The target is an HTH LytTR-type domain-containing protein from Flavobacteriaceae.

Target sequence: MNTLRCLLADDEPIARQILENYIKDIPNLQLIASCKNALEVMEVLQKESEEKFIFVKSDKKIIKLNFDDITHIEAYGNYIKIYIDTVILTPQTLSDFLEKLPDDFIRIHKSFVVNFKHLKLIDGNQFVLNTNVKLPIGKSYRKAITEKIG

Starting nanobody, numbered sequentially along the chain: QVQLQESGGGLVQAGGSLRLSCAASGHTGRIGIVGWFRQAPGKEREFVGAIYLSSGSTSYADSVKDRFTISRDNAKNTVYLEMNNLKPEDTAVYYCAALRRTNLAIDDLEDARYWGQGTQVTVSS

The predicted pose of the binder on its target:
């Protein structure tokens, strides 16, 4: 039986306290946050997503990206290309974006970050994805790959 | 989410020794490599050396090899730079920088996100 994780939001502190007390008495509910405004709700959702998804801005849109759907990321001028089933362009550096990603993401080349969950095989100087896309491994980037493999 | 703080700088006579410390706080378990850089007045920042926190392996710039030693104490989240036989040309502000385990390329330390504030080392002749 799964515990349902819930978030409550109300700008009135007494209303929040009443709802908090009710949730304590429901055995299958776990209160993860009690928020006073929309900003706090967004902060909680981002924090709860740190292992699962991220939001990026692309072409005036805000796009939700599930980490498990990202196969690799490529440096492209002042942008990065984020590869899912399509390609998302967003203005930032590979280094900045990698900082926001879980440790499954490894920089393998000056121009590429890969998601190890999509690894098919490593063949010499190539990282091969489950999609059969082949990416070069830069010689100065091999240490992190070796540490990840164990 | 990682903060780095250098300490141990000061004034020393040529031929002397100093030990610098780089203390890390915050999400320190994610750090994989720590490097030392220095910047003399009017010069570009230059690489001094680095240590891989898991293995303890080190790498040094040629100019400091055999005089400087980098070590770590992972329990204290601290990296040390022991500088021996100091010369006036070693005078600089010394910085530590760090990369996460997701990127252990030494060449990328110069573009690292985590930097200390710097500590001044002055070597008098």
């Amino acid at each position: 039986m799964n515990t349902l994780r819930c978030l409550l939001a109300d700008d009135e502190p007494i209303a929040r306290q009443i709802l908090e007390n009710y949730i304590k008495d429901i055995p299958n509910l776990q209160l993860i946050a009690s928020c006073k405004n929309a900003l706090e709700v967004m902060e909680v959702l981002q924090k709860e997503s740190e292992e699962k998804f991220i939001f990026v801005k692309s072409d005036k849109k805000i796009i939700k990206l599930n980490f498990d759907d990202i196969t690799h990321i490529e440096a492209y001028g002042n942008y990065i290309k984020i590869y899912i089933d399509t390609v998302i362009l967003t203005p930032q550096t590979l280094s900045d974006f990698l900082e926001k990603l879980p440790d499954d993401f490894i920089r393998i080349h000056k121009s590429f970050v890969v998601n190890f969950k999509h690894l098919k095989l490593i063949d010499g100087n190539q990282f091969v994805l489950n999609t059969n896309v082949k990416l070069p491994i830069g010689k100065s980037y091999r240490k992190a790959i070796t540490e990840k493999i164990g | 989410q990682v903060q780095l703080q250098e300490s141990g700088g000061g004034l020393v006579q040529a031929g002397g020794s100093l030990r610098l410390s780089c203390a890390a706080s915050g999400h320190t378990g994610r750090i994989g490599i720590v490097g030392w850089f220095r910047q003399a007045p009017g010069k570009e920042r230059e690489f001094v050396g680095a240590i891989y926190l898991s293995s303890g392996s080190t790498s040094y710039a040629d100019s400091v090899k055999d005089r400087f030693t980098i070590s770590r104490d992972n329990a204290k989240n601290t990296v040390y730079l022991e500088m021996n036989n100091l010369k006036p040309e070693d005078t600089a502000v010394y910085y530590c920088a760090a990369l996460r385990r997701t990127n252990l390329a030494i060449d990328d330390l110069e573009d690292a996100r985590y930097w200390g504030q710097g500590t001044q080392v002055t070597v008098s002749s």

Nothing here is measured in a lab: the structures are predictions, and each effect is judged by a computed score of the interface.

## Trial 1: Arg101→Lys

Arg101→Lys, in the binder's CDR3, ranks far worse than the starting design. The arginine forms a salt bridge with target Glu147, while the lysine variant cannot be placed reliably on the target. Lysine keeps the charge with less reach, but without a dependable structure the cause of the drop stays open. The start remains the running best.

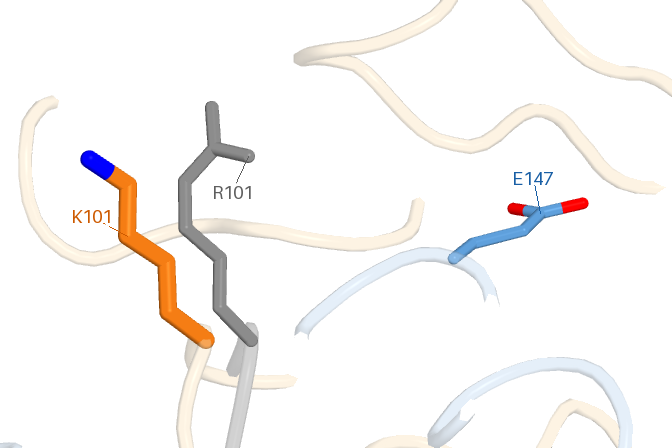
Arg101→Lys beside target Glu147, with the old side chain in gray, the new one in orange and the target in blue. These views use one predicted model apiece and draw its polar contacts as dashes; only those that persist from model to model count as bonds in the text.

## Trial 2: Leu104→Arg + Asp108→Trp + Arg113→Asn

With Leu104→Arg + Asp108→Trp + Arg113→Asn in CDR3, computed binding goes down sharply. In the running best, Leu104 rests against target Lys143, Ala144 and Glu147, Asp108 engages target Arg107 and Tyr141, and Arg113 pairs with target Asp96. The variant has no dependable bound structure and is dropped. Giving up a hydrophobic contact and two salt bridges together is probably too much, though no single swap can be blamed.

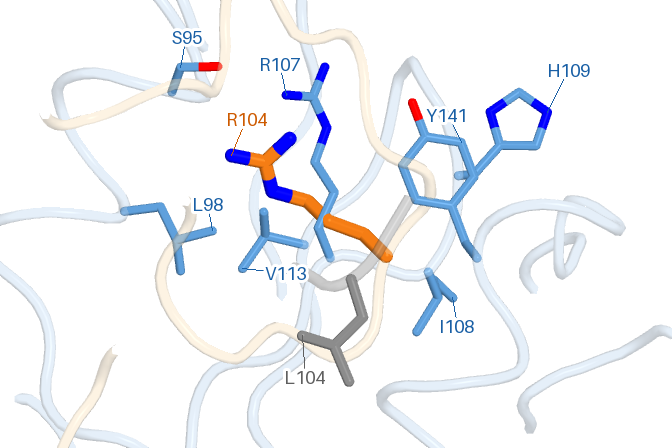
Leu104→Arg, with the variant laid onto the earlier pose, near target Leu98, Arg107, His109 and Tyr141.

## Trial 3: Arg101→Lys + Ile106→Val + Glu110→Ala

The CDR3 combination Arg101→Lys + Ile106→Val + Glu110→Ala is a predicted gain and becomes the running best. Lys101 gives up the bridge to target Glu147 and only grazes target Asp103 and Ile106. Binder positions 106 and 110 make no lasting contact before or after.

Elsewhere, binder Ser55 gains a hydrogen bond to target Glu147, and Arg113 a salt bridge to target Glu99. Binder Thr102 and Leu104 lose their packing against target Ile106 and Lys143, respectively. Since Lys101 alone is a large predicted loss, one or both companion swaps must make the difference, perhaps by changing how the loop sits.

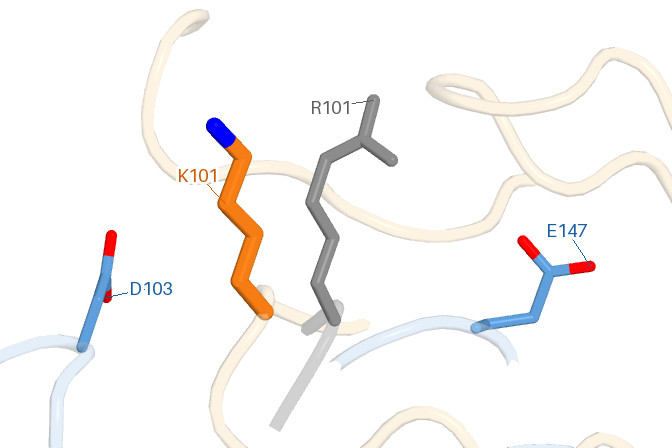
Arg101→Lys with target Asp103 and Glu147.

## Trial 4: Ile33→Leu

Ile33→Leu, in CDR1, ranks better and is carried forward. Neither side chain stays in touch with the target, so contacts do not explain the result. The differently branched leucine may fit better within the nanobody itself.

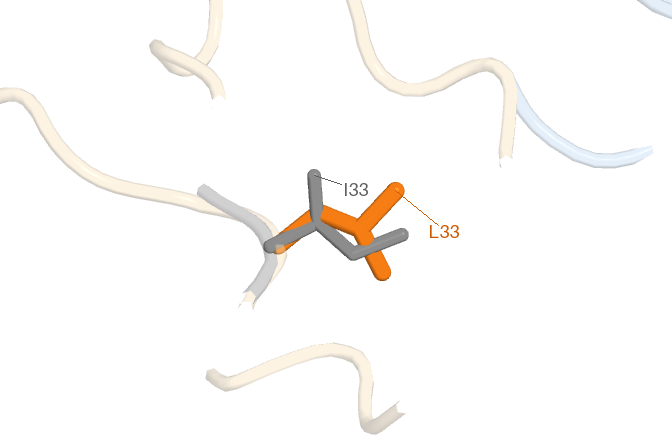
Ile33→Leu, with no target residue near enough to draw.

## Trial 5: Leu104→Gly

The CDR3 swap Leu104→Gly brings a large predicted loss. Leucine lies against Ala144 and Glu147 on a target helix, and with glycine the prediction finds no convincing way to dock. Glycine removes the hydrophobic side chain and loosens the backbone, either of which could unsettle the loop. Leu104 stays.

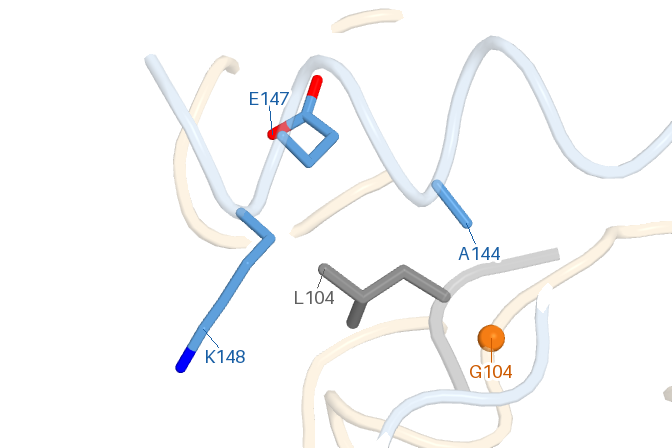
Leu104→Gly facing target Ala144, Glu147 and Lys148.

## Trial 6: Ala105→Val

Ala105→Val, next along CDR3, is inferior by the score and is not kept. Valine still touches target Tyr141, as alanine does. However, binder Asp108 loses its hydrogen bond to that tyrosine, and binder Asn103 comes away from target Arg107. The branched side chain may be too bulky here, nudging its neighbours out of place.

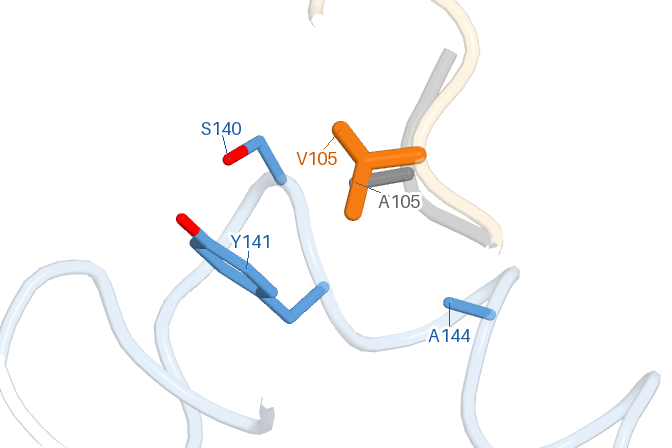
Ala105→Val beside target Ser140, Tyr141 and Ala144.

## Trial 7: Thr102→Trp

With Thr102→Trp in CDR3, the design is expected to be a much weaker binder. Threonine nestles against target Leu98, Asp103 and Phe105, while its backbone hydrogen-bonds to that of Arg107 on a target strand. The tryptophan variant yields no trustworthy complex. Backbone pairing needs a close approach, which the large indole ring probably prevents, and Thr102 is retained.

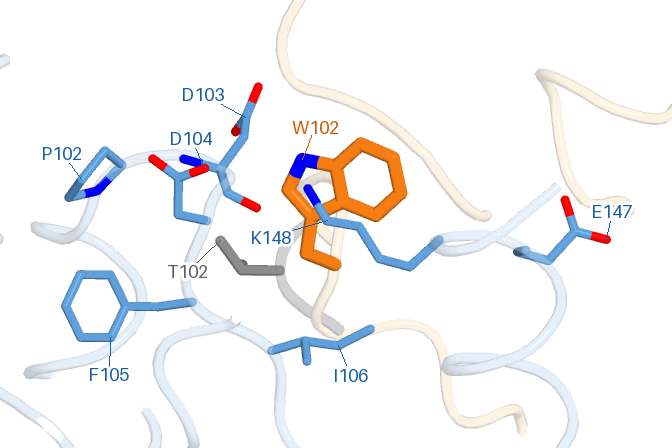
Thr102→Trp among target Asp103, Phe105, Ile106, Glu147 and Lys148.

## Trial 8: Gly29→Asn + Arg30→Leu + Tyr52→Phe

Gly29→Asn + Arg30→Leu + Tyr52→Phe ranks worse, leaving the running best unchanged. In CDR1, positions 29 and 30 lose their faint contacts around target Asp103. In CDR2, phenylalanine preserves the tyrosine's packing against target Lys143 and Glu147. Binder Asp107 gains a hydrogen bond to target Ser140, while Leu104 slips off target Glu147. Removing a positive charge near an aspartate may matter, as may losing the tyrosine hydroxyl, but the swaps are not separated.

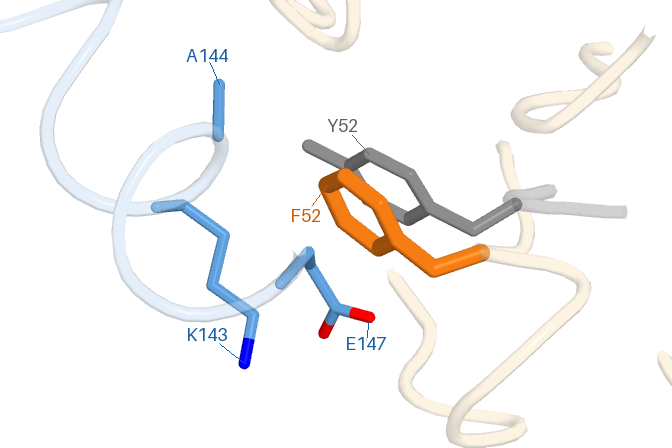
Tyr52→Phe with target Lys143, Ala144 and Glu147.

## Trial 9: Arg100→Lys

Computed binding goes up with Arg100→Lys in CDR3, which joins the running best. Arginine hydrogen-bonds to the backbone of target Leu98, Glu99 and Leu101 and bridges to target Asp103. Lysine instead lies against target Glu99 and forms a salt bridge with it.

Nearby, binder Arg30 now packs against target Asp103. Binder Lys101 adds a backbone hydrogen bond to target Lys148, and Asp108 settles against target Tyr141. The slimmer cation seems to let the wider interface fit better while still matching this acidic patch.

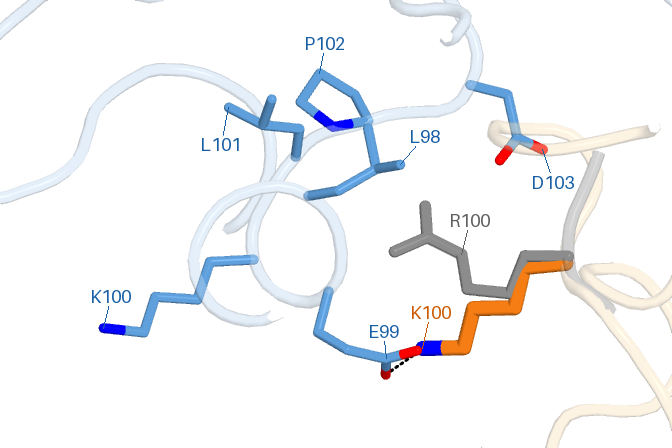
Arg100→Lys alongside the target stretch from Leu98 to Asp103.

## Trial 10: Leu104→Tyr

Leu104→Tyr is a predicted loss and is set aside. Leucine at this CDR3 position now touches target Ala144, Glu147 and Lys148, whereas tyrosine meets only the first two. The backbone hydrogen bond between binder Lys101 and target Lys148 also disappears. A long, flat ring probably suits this helix surface less well than a compact aliphatic group.

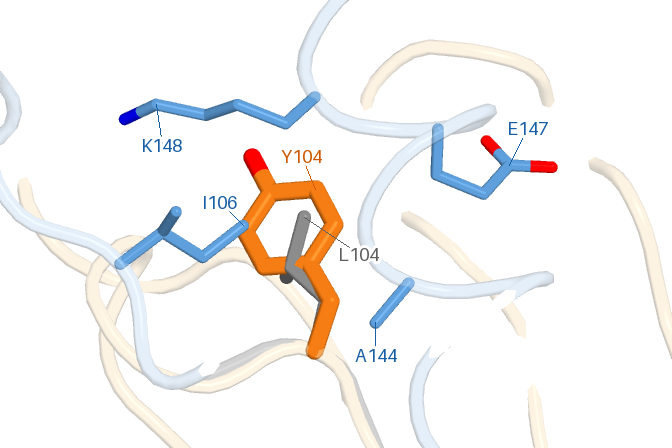
Leu104→Tyr with target Ile106, Ala144, Glu147 and Lys148.

## Trial 11: Tyr52→Arg

Tyr52→Arg, in CDR2, is far inferior by the score, so tyrosine stays. Its ring lies across target Lys143 and Glu147, while arginine merely brushes target Ala144 and Glu147. Binder Ser55 loses its hydrogen bond to target Glu147, and Arg30 its hold on target Asp103. New hydrogen bonds from binder Arg30 and Lys100 to the target backbone do not compensate. The site appears to prefer a ring, and target Lys143 may repel an added positive charge.

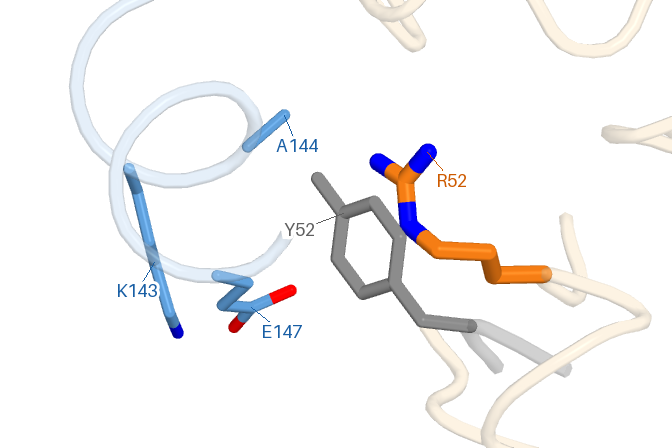
Tyr52→Arg near target Lys143, Ala144 and Glu147.

## Trial 12: Leu104→Tyr + Asp108→Tyr + Tyr114→Glu

Leu104→Tyr + Asp108→Tyr + Tyr114→Glu, all in CDR3, sends computed binding far down and is discarded. Besides Leu104's helix contact, the swaps alter two residues that both pack and hydrogen-bond: Asp108 with target Tyr141, and Tyr114 with target Glu99. No reliable bound arrangement emerges. Tyr104 alone costs less, so the other swaps probably add to the damage, possibly because Glu114 would face a like charge.

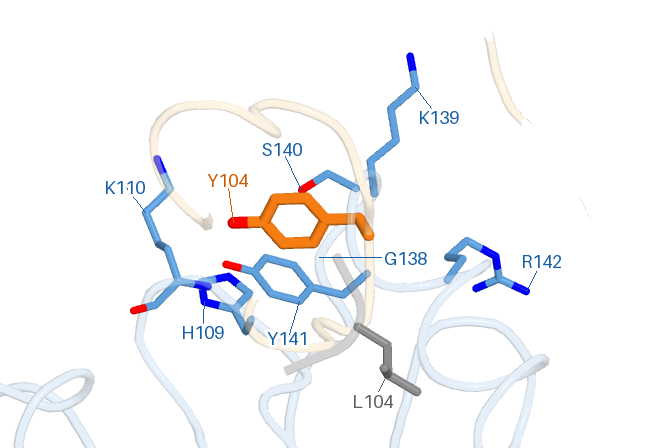
Leu104→Tyr, with the variant superimposed on the earlier pose, near target His109, Lys110, Ser140 and Tyr141.

## Trial 13: Arg113→Met

The Arg113→Met variant is expected to be a weaker binder and is not adopted. Late in CDR3, arginine hydrogen-bonds to target Ser95 and forms salt bridges with target Asp96 and Glu99. Methionine keeps the packing against both acids but none of the polar bonds. This suggests that the charged head contributes something a long side chain alone cannot.

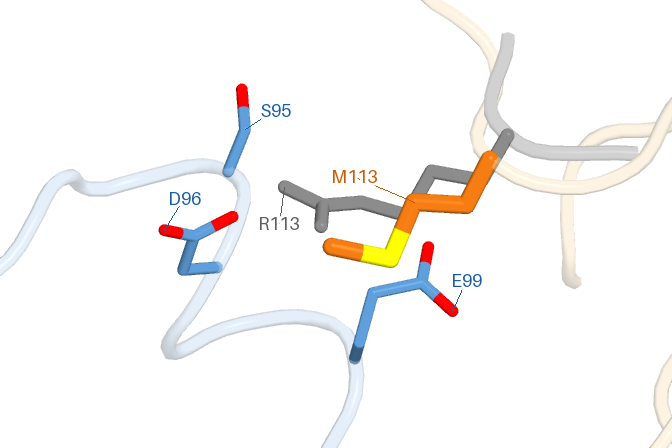
Arg113→Met with target Ser95, Asp96 and Glu99.

## Trial 14: Leu104→Phe + Ala105→Asn + Tyr114→Met

The CDR3 set Leu104→Phe + Ala105→Asn + Tyr114→Met ranks worse, and the running best stands. Phe104 keeps leucine's contacts and also reaches target Ile106. Asn105 stays on target Tyr141 and adds hydrogen bonds to target Ser140. Met114, however, loses the tyrosine's grip on target Glu99.

Among other shifts, binder Thr102 leaves target Leu98 as Asn103 moves onto it, and binder Lys101 loses its bond to target Lys148. The added contacts apparently fail to outweigh the lost ones, though each swap's share is unknown.

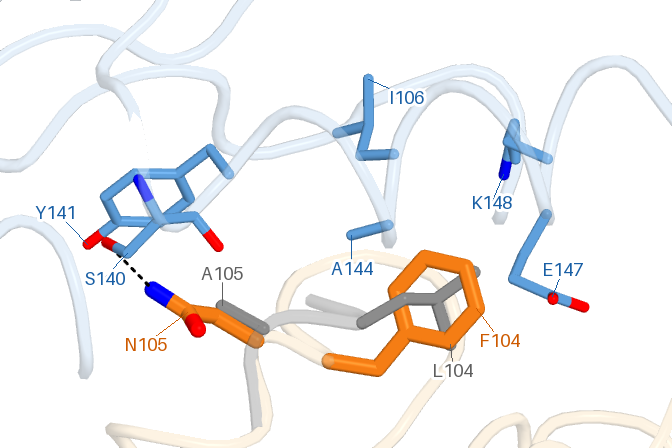
Leu104→Phe + Ala105→Asn with target Ile106, Ser140, Tyr141, Ala144, Glu147 and Lys148.

## Trial 15: Ser57→Asp + Lys101→Tyr + Arg113→Met

A large predicted loss follows Ser57→Asp + Lys101→Tyr + Arg113→Met, and none of the swaps is kept. In the running best, Ser57 of CDR2 hydrogen-bonds to target Lys143, Lys101 contacts target Asp103 and Lys148, and Arg113 bridges target Asp96 and Glu99. The variant's placement is too uncertain to read contacts from. Met113 alone is a smaller setback, so Asp57, Tyr101 or both likely deepen it.

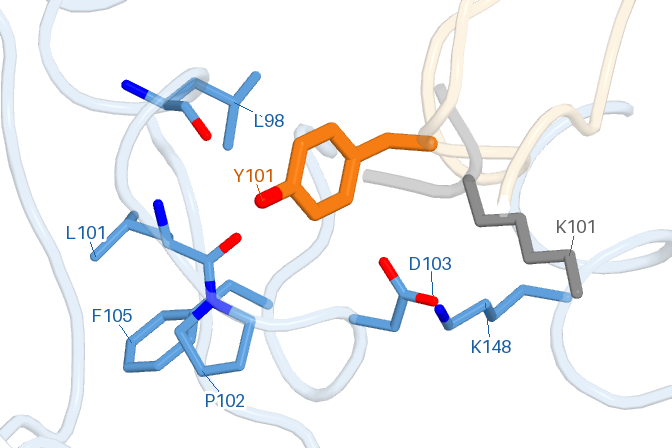
Lys101→Tyr, with the variant overlaid on the earlier pose, near target Leu98, Asp103, Phe105 and Lys148.

## The final design

The overall best comes from trial 9 and carries Ile33→Leu + Arg100→Lys + Arg101→Lys + Ile106→Val + Glu110→Ala. It ranks far better than the start, and its interface is predicted with confidence.

Final sequence: QVQLQESGGGLVQAGGSLRLSCAASGHTGRIGLVGWFRQAPGKEREFVGAIYLSSGSTSYADSVKDRFTISRDNAKNTVYLEMNNLKPEDTAVYYCAALKKTNLAVDDLADARYWGQGTQVTVSS

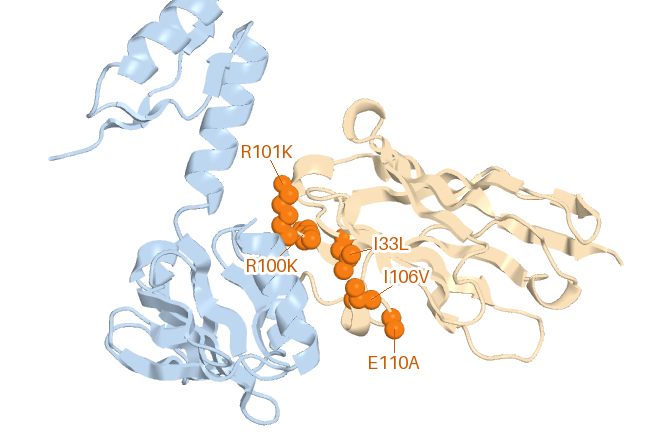
The final complex, with the target in pale blue, the binder in pale orange and the side chains that differ from the start as orange spheres.

## What this target wants

The predictions favor an interface led by CDR3. A small Thr102 pairs with the backbone of target Arg107, while aliphatic Leu104, small Ala105 and hydrogen-bonding Asp108 fit along the target from Tyr141 to Lys148. The target's acidic Asp96, Glu99 and Asp103 are met by positive binder residues Arg113, Lys100 and Arg30, supported by Tyr114. In CDR2, aromatic Tyr52 and the serines at 55 and 57 cover target Lys143 and Glu147.

Modest swaps at binder positions that do not touch the target can bring predicted gains, and Lys101 is favored only as part of the set with Val106 and Ala110. The predictions argue against extra bulk at binder positions 102 and 105, glycine or tyrosine at 104, arginine at 52, and removing the charge at 113.